Researcher: The target is an archaeal HicB family antitoxin from a type II toxin-antitoxin system: MRSFLVSIQKEDKFFVARCPELGVTSQGKTLEEAQTNIKEAIELYIESFGEDLPREISKPFWTTVEVAHA

The starting antibody Fv is: VH: QVQLVQSGAEVKKPGSSVKVSCKASGYGFGFYILSWVRQAPGQGLEYLGYIFPDNGRANYNDKFKGRVTITADKSTSTAYMELSSLRSEDTAVYYCARNGSLGDPKGLEVWGQGTMVTVSS VL: DVVMTQSPLSLPVTLGQPASISCRSSQSLLSSSGNTYLYWFQQRPGQSPRRLIYKASNRASGVPDRFSGSGSGTDFTLKISRVEAEDVGVYYCMQARRNPFTFGQGTKLEIK

Where do they meet?

Modeller: Every structure and effect described here comes from computational prediction, not measurement. Numbering is sequential along each chain, and antibody residues are marked heavy or light.

The target offers strands carrying V16, T25 and Q27, beside a helical surface with hydrophobic L44, Y45 and F49 and acidic E40, E47 and D52. Heavy CDR-H1 lies on the strands, CDR-H2 spans both surfaces, and CDR-H3 and the light chain mainly meet the helical side.

Researcher: Heavy F31 rests on target V16, T25 and Q27, and heavy P105, in CDR-H3, on E40 and A41. What do heavy F31H and P105V do to engagement?

Modeller: They probably strengthen it, and this design becomes the current lead. Histidine keeps the packing and hydrogen bonds to target Q27. Valine adds packing on N37 and a backbone hydrogen bond to E40, plausibly through the amide hydrogen that proline lacks. Heavy L102 also reaches target E33. Either replacement could be responsible.

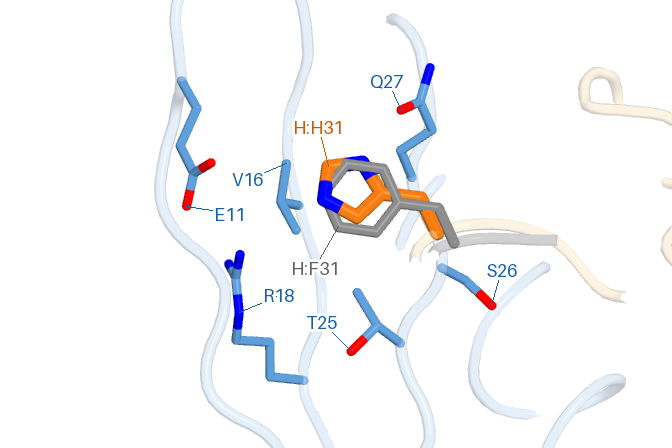
Heavy F31H near target V16, T25 and Q27, with the old side chain gray, the new one orange and target residues blue. Here and below, any dashes link polar atoms that lie close in one sampled model; only those that persist from model to model count as bonds in the text.

Researcher: Heavy G103, in CDR-H3, only grazes target E33, N37 and E40. Does heavy G103Y give the target a stronger partner than the current lead?

Modeller: No, a weaker one is predicted. Tyrosine lies against target E33, but heavy N59 loses target F49. The loop may need glycine's small size or flexibility.

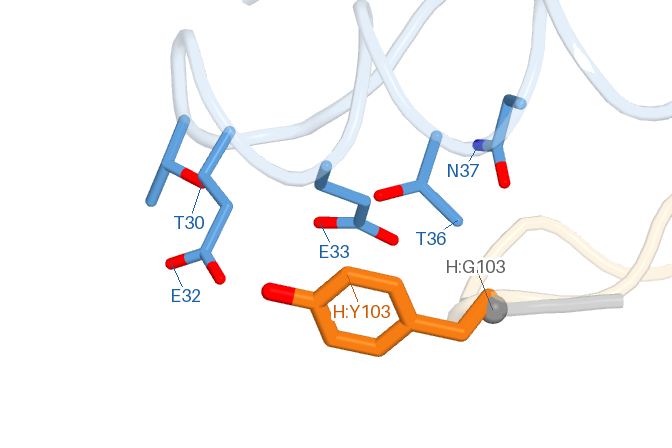
Heavy G103Y with target E33, T36 and N37.

Researcher: Heavy F52, in CDR-H2, sits among target V24, A41, L44, Y45 and F49, while light Y37, in CDR-L1, brushes E40 and E43. Should I expect heavy F52Y with light Y37A to boost binding?

Modeller: No, expect a decline. The new tyrosine hydrogen bonds to the backbone of target A41 and Y45 but loses L44, and the alanine makes no lasting contact. Burying a hydroxyl may cost more than those bonds repay, though removing the light chain's ring could also matter.

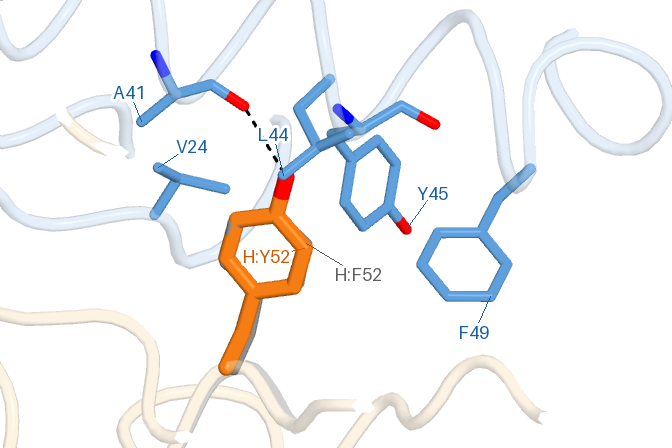
Heavy F52Y among target V24, A41, L44, Y45 and F49.

Researcher: Heavy H31 touches target V16 and T25 and bonds to Q27, and heavy V105 covers N37, E40 and A41. Predict the consequence of heavy H31N with V105E.

Modeller: Probably weaker engagement. Asparagine keeps the Q27 bond but trades target V16 for S26. Glutamate bonds to S26 and loses A41. Heavy I33, D54 and N55 gain contacts, but the lost packing or an added negative charge beside target E40 may outweigh them.

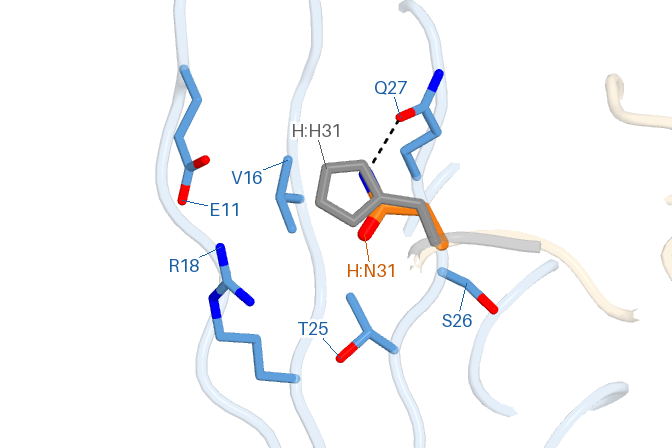
Heavy H31N with target V16, T25, S26 and Q27.

Researcher: In CDR-H2, heavy R57 lies on target Y45 and F49, hydrogen bonds to Y45 and forms a salt bridge with target D52. Heavy A58 skims F49. Do heavy R57V and A58F make a stronger partner?

Modeller: No, a far weaker one is predicted. The antibody cannot be placed reliably, so there are no new contacts to describe. Valine cannot supply arginine's reach or charge, which is a plausible cause, but the bulky phenylalanine may contribute.

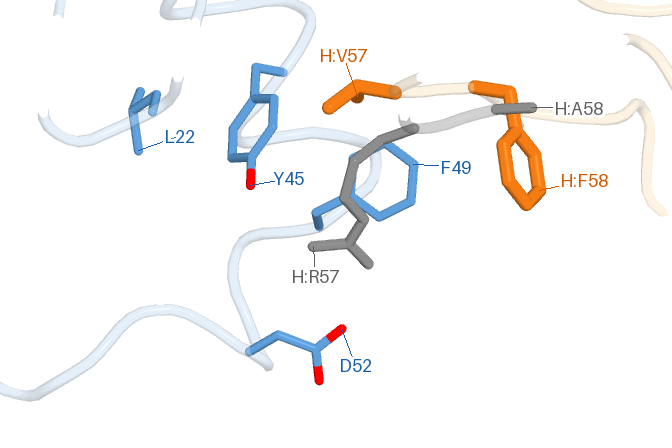
Heavy R57V and A58F with target Y45, F49 and D52.

Researcher: Heavy D104, in CDR-H3, sits near the like charge of target E40, and heavy H31 still holds V16, T25 and Q27. Should heavy H31F with D104G boost binding?

Modeller: No, a decline is likely. Phenylalanine packs without the Q27 bond, and glycine hardly meets the target. Light R98 gains a salt bridge to target E47, but heavy S101 and V105 lose N37, and heavy L102 loses E33. Those losses may cancel any relief from repulsion.

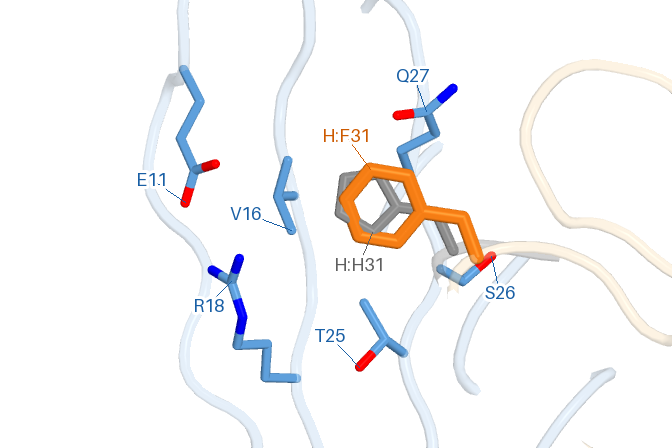
Heavy H31F beside target V16, T25 and Q27.

Researcher: In CDR-H1, heavy G30 grazes target T25, and heavy Y32 both contacts and hydrogen bonds to Q27. What follows from heavy G30T with Y32F?

Modeller: Probably stronger engagement, so this design is now the current lead. Threonine still only grazes T25, phenylalanine rests on Q27 without the bond, and heavy D54 gains contact with target G23. The tyrosine hydroxyl seems dispensable. The loops may settle differently, but neither replacement can take the credit alone.

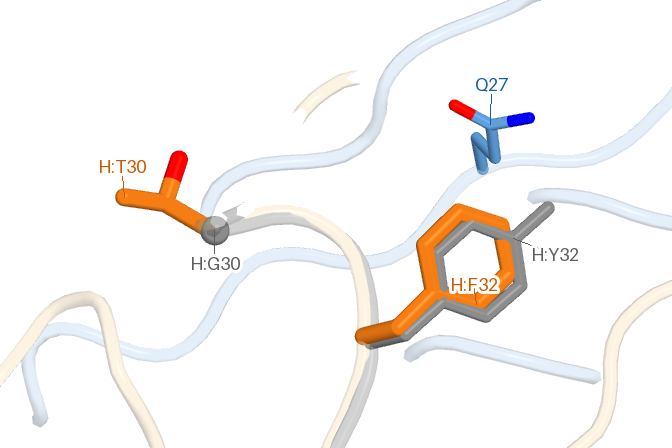
Heavy Y32F and G30T with target Q27.

Researcher: Heavy D54, in CDR-H2, now touches target G23 and hydrogen bonds to T25. Does heavy D54L give a stronger partner?

Modeller: No, the prediction is a weaker one. Leucine keeps the G23 contact, but its side chain cannot bond to T25, which probably explains the drop.

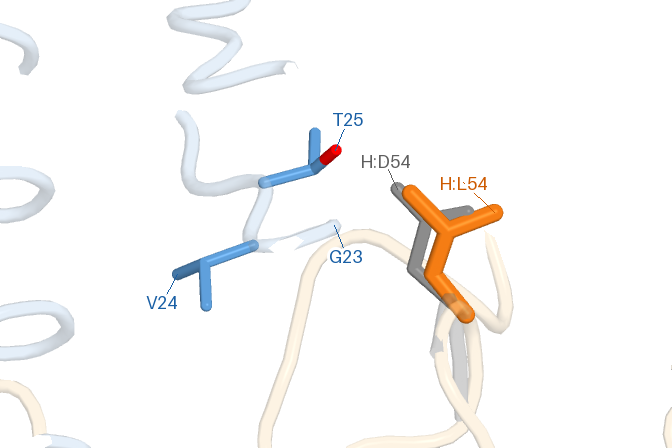
Heavy D54L with target G23, V24 and T25.

Researcher: Heavy D54N changes that same partner of target T25, and heavy V105P changes the residue on N37, E40 and A41. Should I expect a boost from the pair?

Modeller: No, expect a decline. Asparagine bonds to the target G23 backbone instead of T25. Proline gives up N37 and the backbone bond to E40. Heavy I33 gains target L44, while heavy L102 loses E33. Either missing hydrogen bond could matter.

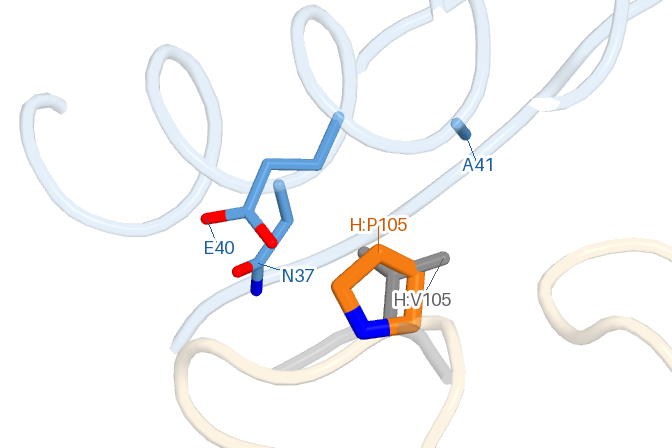
Heavy V105P with target N37, E40 and A41.

Researcher: Light N99, in CDR-L3, hydrogen bonds to target S48. Predict the effect of light N99F.

Modeller: Probably no change in engagement, so the current lead keeps asparagine. Phenylalanine finds no stable contact. The lost bond seems to matter little, perhaps because heavy Y50 also bonds to target S48.

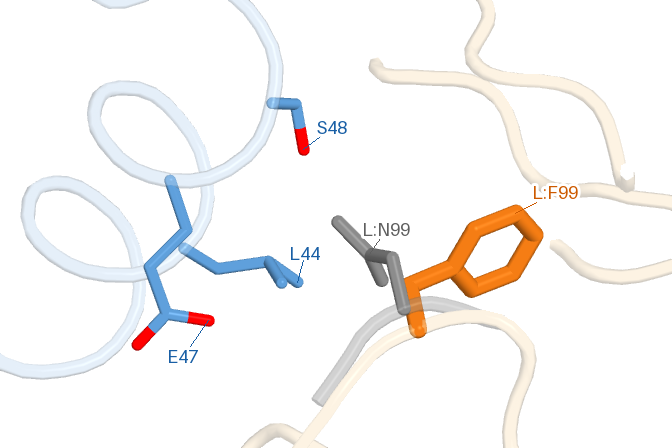
Light N99F with target L44, E47 and S48.

Researcher: Heavy H31 covers target V16, T25 and Q27, bonding to the last. Does heavy H31Y alone make a stronger partner?

Modeller: No, a weaker one is expected. Tyrosine keeps target V16 and T25 and hydrogen bonds to E11, but loses Q27. This suggests that the compact histidine suits the strand surface better than a longer ring reaching elsewhere.

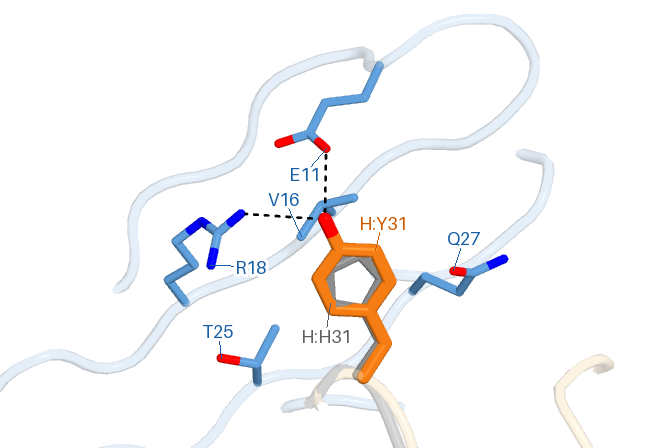
Heavy H31Y with target E11, V16, T25 and Q27.

Researcher: Heavy L102, in CDR-H3, leans on target E33. Should I expect heavy L102D to boost binding?

Modeller: Yes, a boost is likely, and this design becomes the current lead. Aspartate only brushes target E33 and N37, so the contacts do not explain the gain.

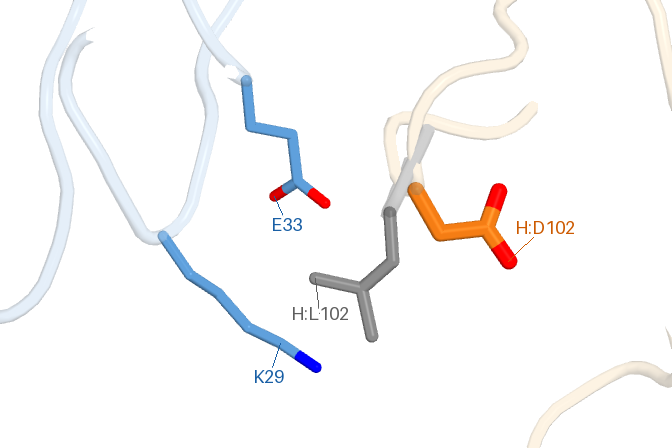
Heavy L102D with target K29 and E33.

Researcher: Heavy D54 retains its contact with target G23 and its bond to T25. What does heavy D54T do to engagement?

Modeller: Probably nothing, and aspartate stays. Threonine preserves both interactions, although heavy N55 loses a bond between its backbone and that of target G23. Taken with leucine and asparagine, this suggests that the T25 bond matters more than the charge.

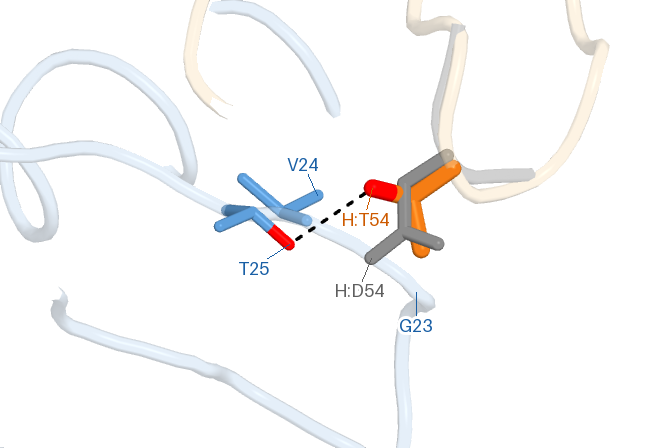
Heavy D54T beside target G23, V24 and T25.

Researcher: Heavy V105 fits against target N37, E40 and A41, with a backbone bond to E40. Does heavy V105L give a stronger partner?

Modeller: No, a weaker one is predicted. Leucine keeps those contacts, but heavy S101 loses its backbone bond to target N37, and light Y37 loses the bond and packing it has with E40 in the current lead. The larger side chain probably displaces its neighbours.

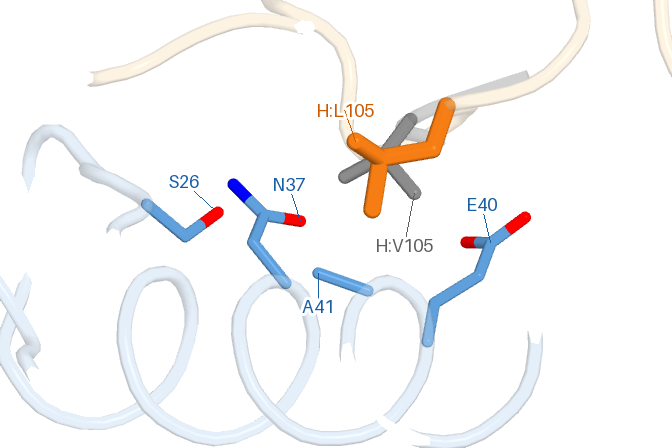
Heavy V105L with target S26, N37, E40 and A41.

Researcher: Heavy T30 skims target T25, next to heavy H31 on V16, T25 and Q27. Should heavy T30H with H31L boost binding?

Modeller: No, expect a decline. The new histidine hardly reaches T25, and leucine packs without bonding to Q27. Target G23 also loses its contact with heavy D54 and its backbone-to-backbone bond with heavy N55. The hold on the strands seems looser, through either replacement or both.

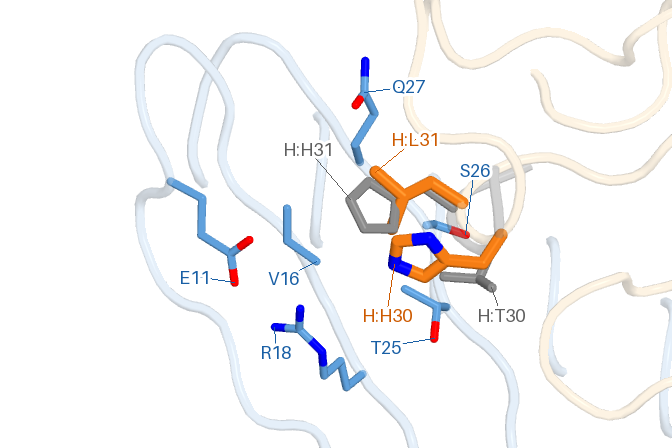
Heavy H31L and T30H with target V16, T25 and Q27.

Researcher: Heavy T30 and A58 make only glancing contact, with target T25 and F49 respectively. Predict the consequence of heavy T30G with A58T.

Modeller: Probably weaker engagement. Both new residues remain marginal, yet the same two interactions with target G23 disappear, and heavy N59 loses F49. One or both positions may help to place neighbouring residues.

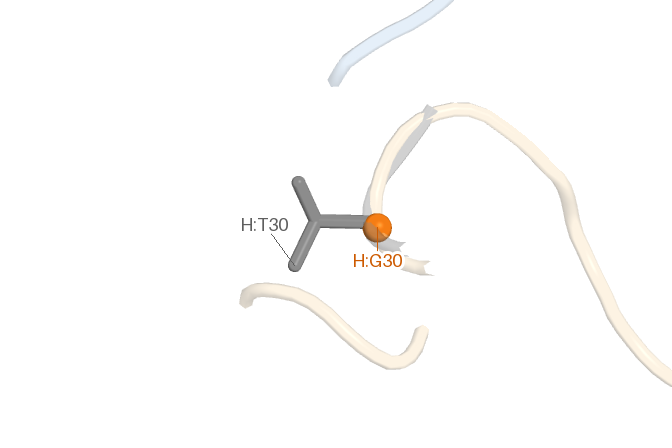
Heavy T30G, with no target residue near enough to draw.

Researcher: Which design ranks best overall?

Modeller: The one carrying heavy G30T, F31H, Y32F, L102D and P105V. It is predicted to bind far better than the start, with a confidently modelled interface: VH: QVQLVQSGAEVKKPGSSVKVSCKASGYGFTHFILSWVRQAPGQGLEYLGYIFPDNGRANYNDKFKGRVTITADKSTSTAYMELSSLRSEDTAVYYCARNGSDGDVKGLEVWGQGTMVTVSS VL: DVVMTQSPLSLPVTLGQPASISCRSSQSLLSSSGNTYLYWFQQRPGQSPRRLIYKASNRASGVPDRFSGSGSGTDFTLKISRVEAEDVGVYYCMQARRNPFTFGQGTKLEIK

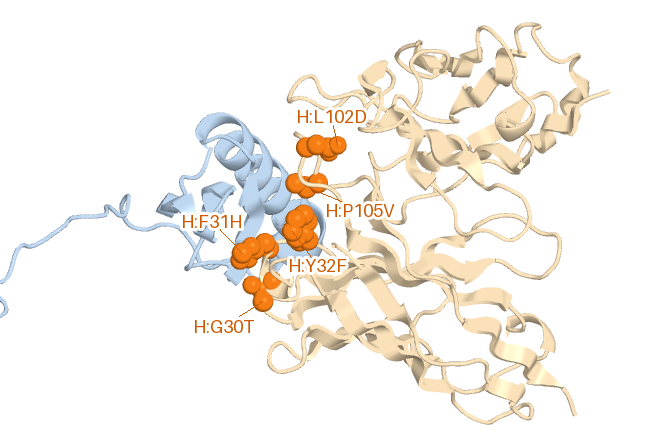
The whole final complex, with the target pale blue, the binder pale orange and side chains that differ from the start as orange spheres.

Researcher: What does this target want from a binder?

Modeller: On the strands, the predictions favor packing combined with specific hydrogen bonds: histidine at heavy 31 for target V16 and Q27, and aspartate or threonine at heavy 54 for T25. Heavy T30 and F32 are favored as a pair.

On the helical side, they favor heavy F52 in the hydrophobic patch and heavy R57 reaching target Y45 and D52, though both are judged only from paired replacements. Heavy K106 and light R97 pair with target E47, and light K55 with E40. CDR-H3 does best with aspartate at heavy 102, glycine at 103 and a compact valine at 105.

The predictions argue against tyrosine at heavy 31 or 103, leucine at heavy 54 or 105, and above all heavy R57V with A58F. A new contact is no guarantee of improvement when existing ones are lost.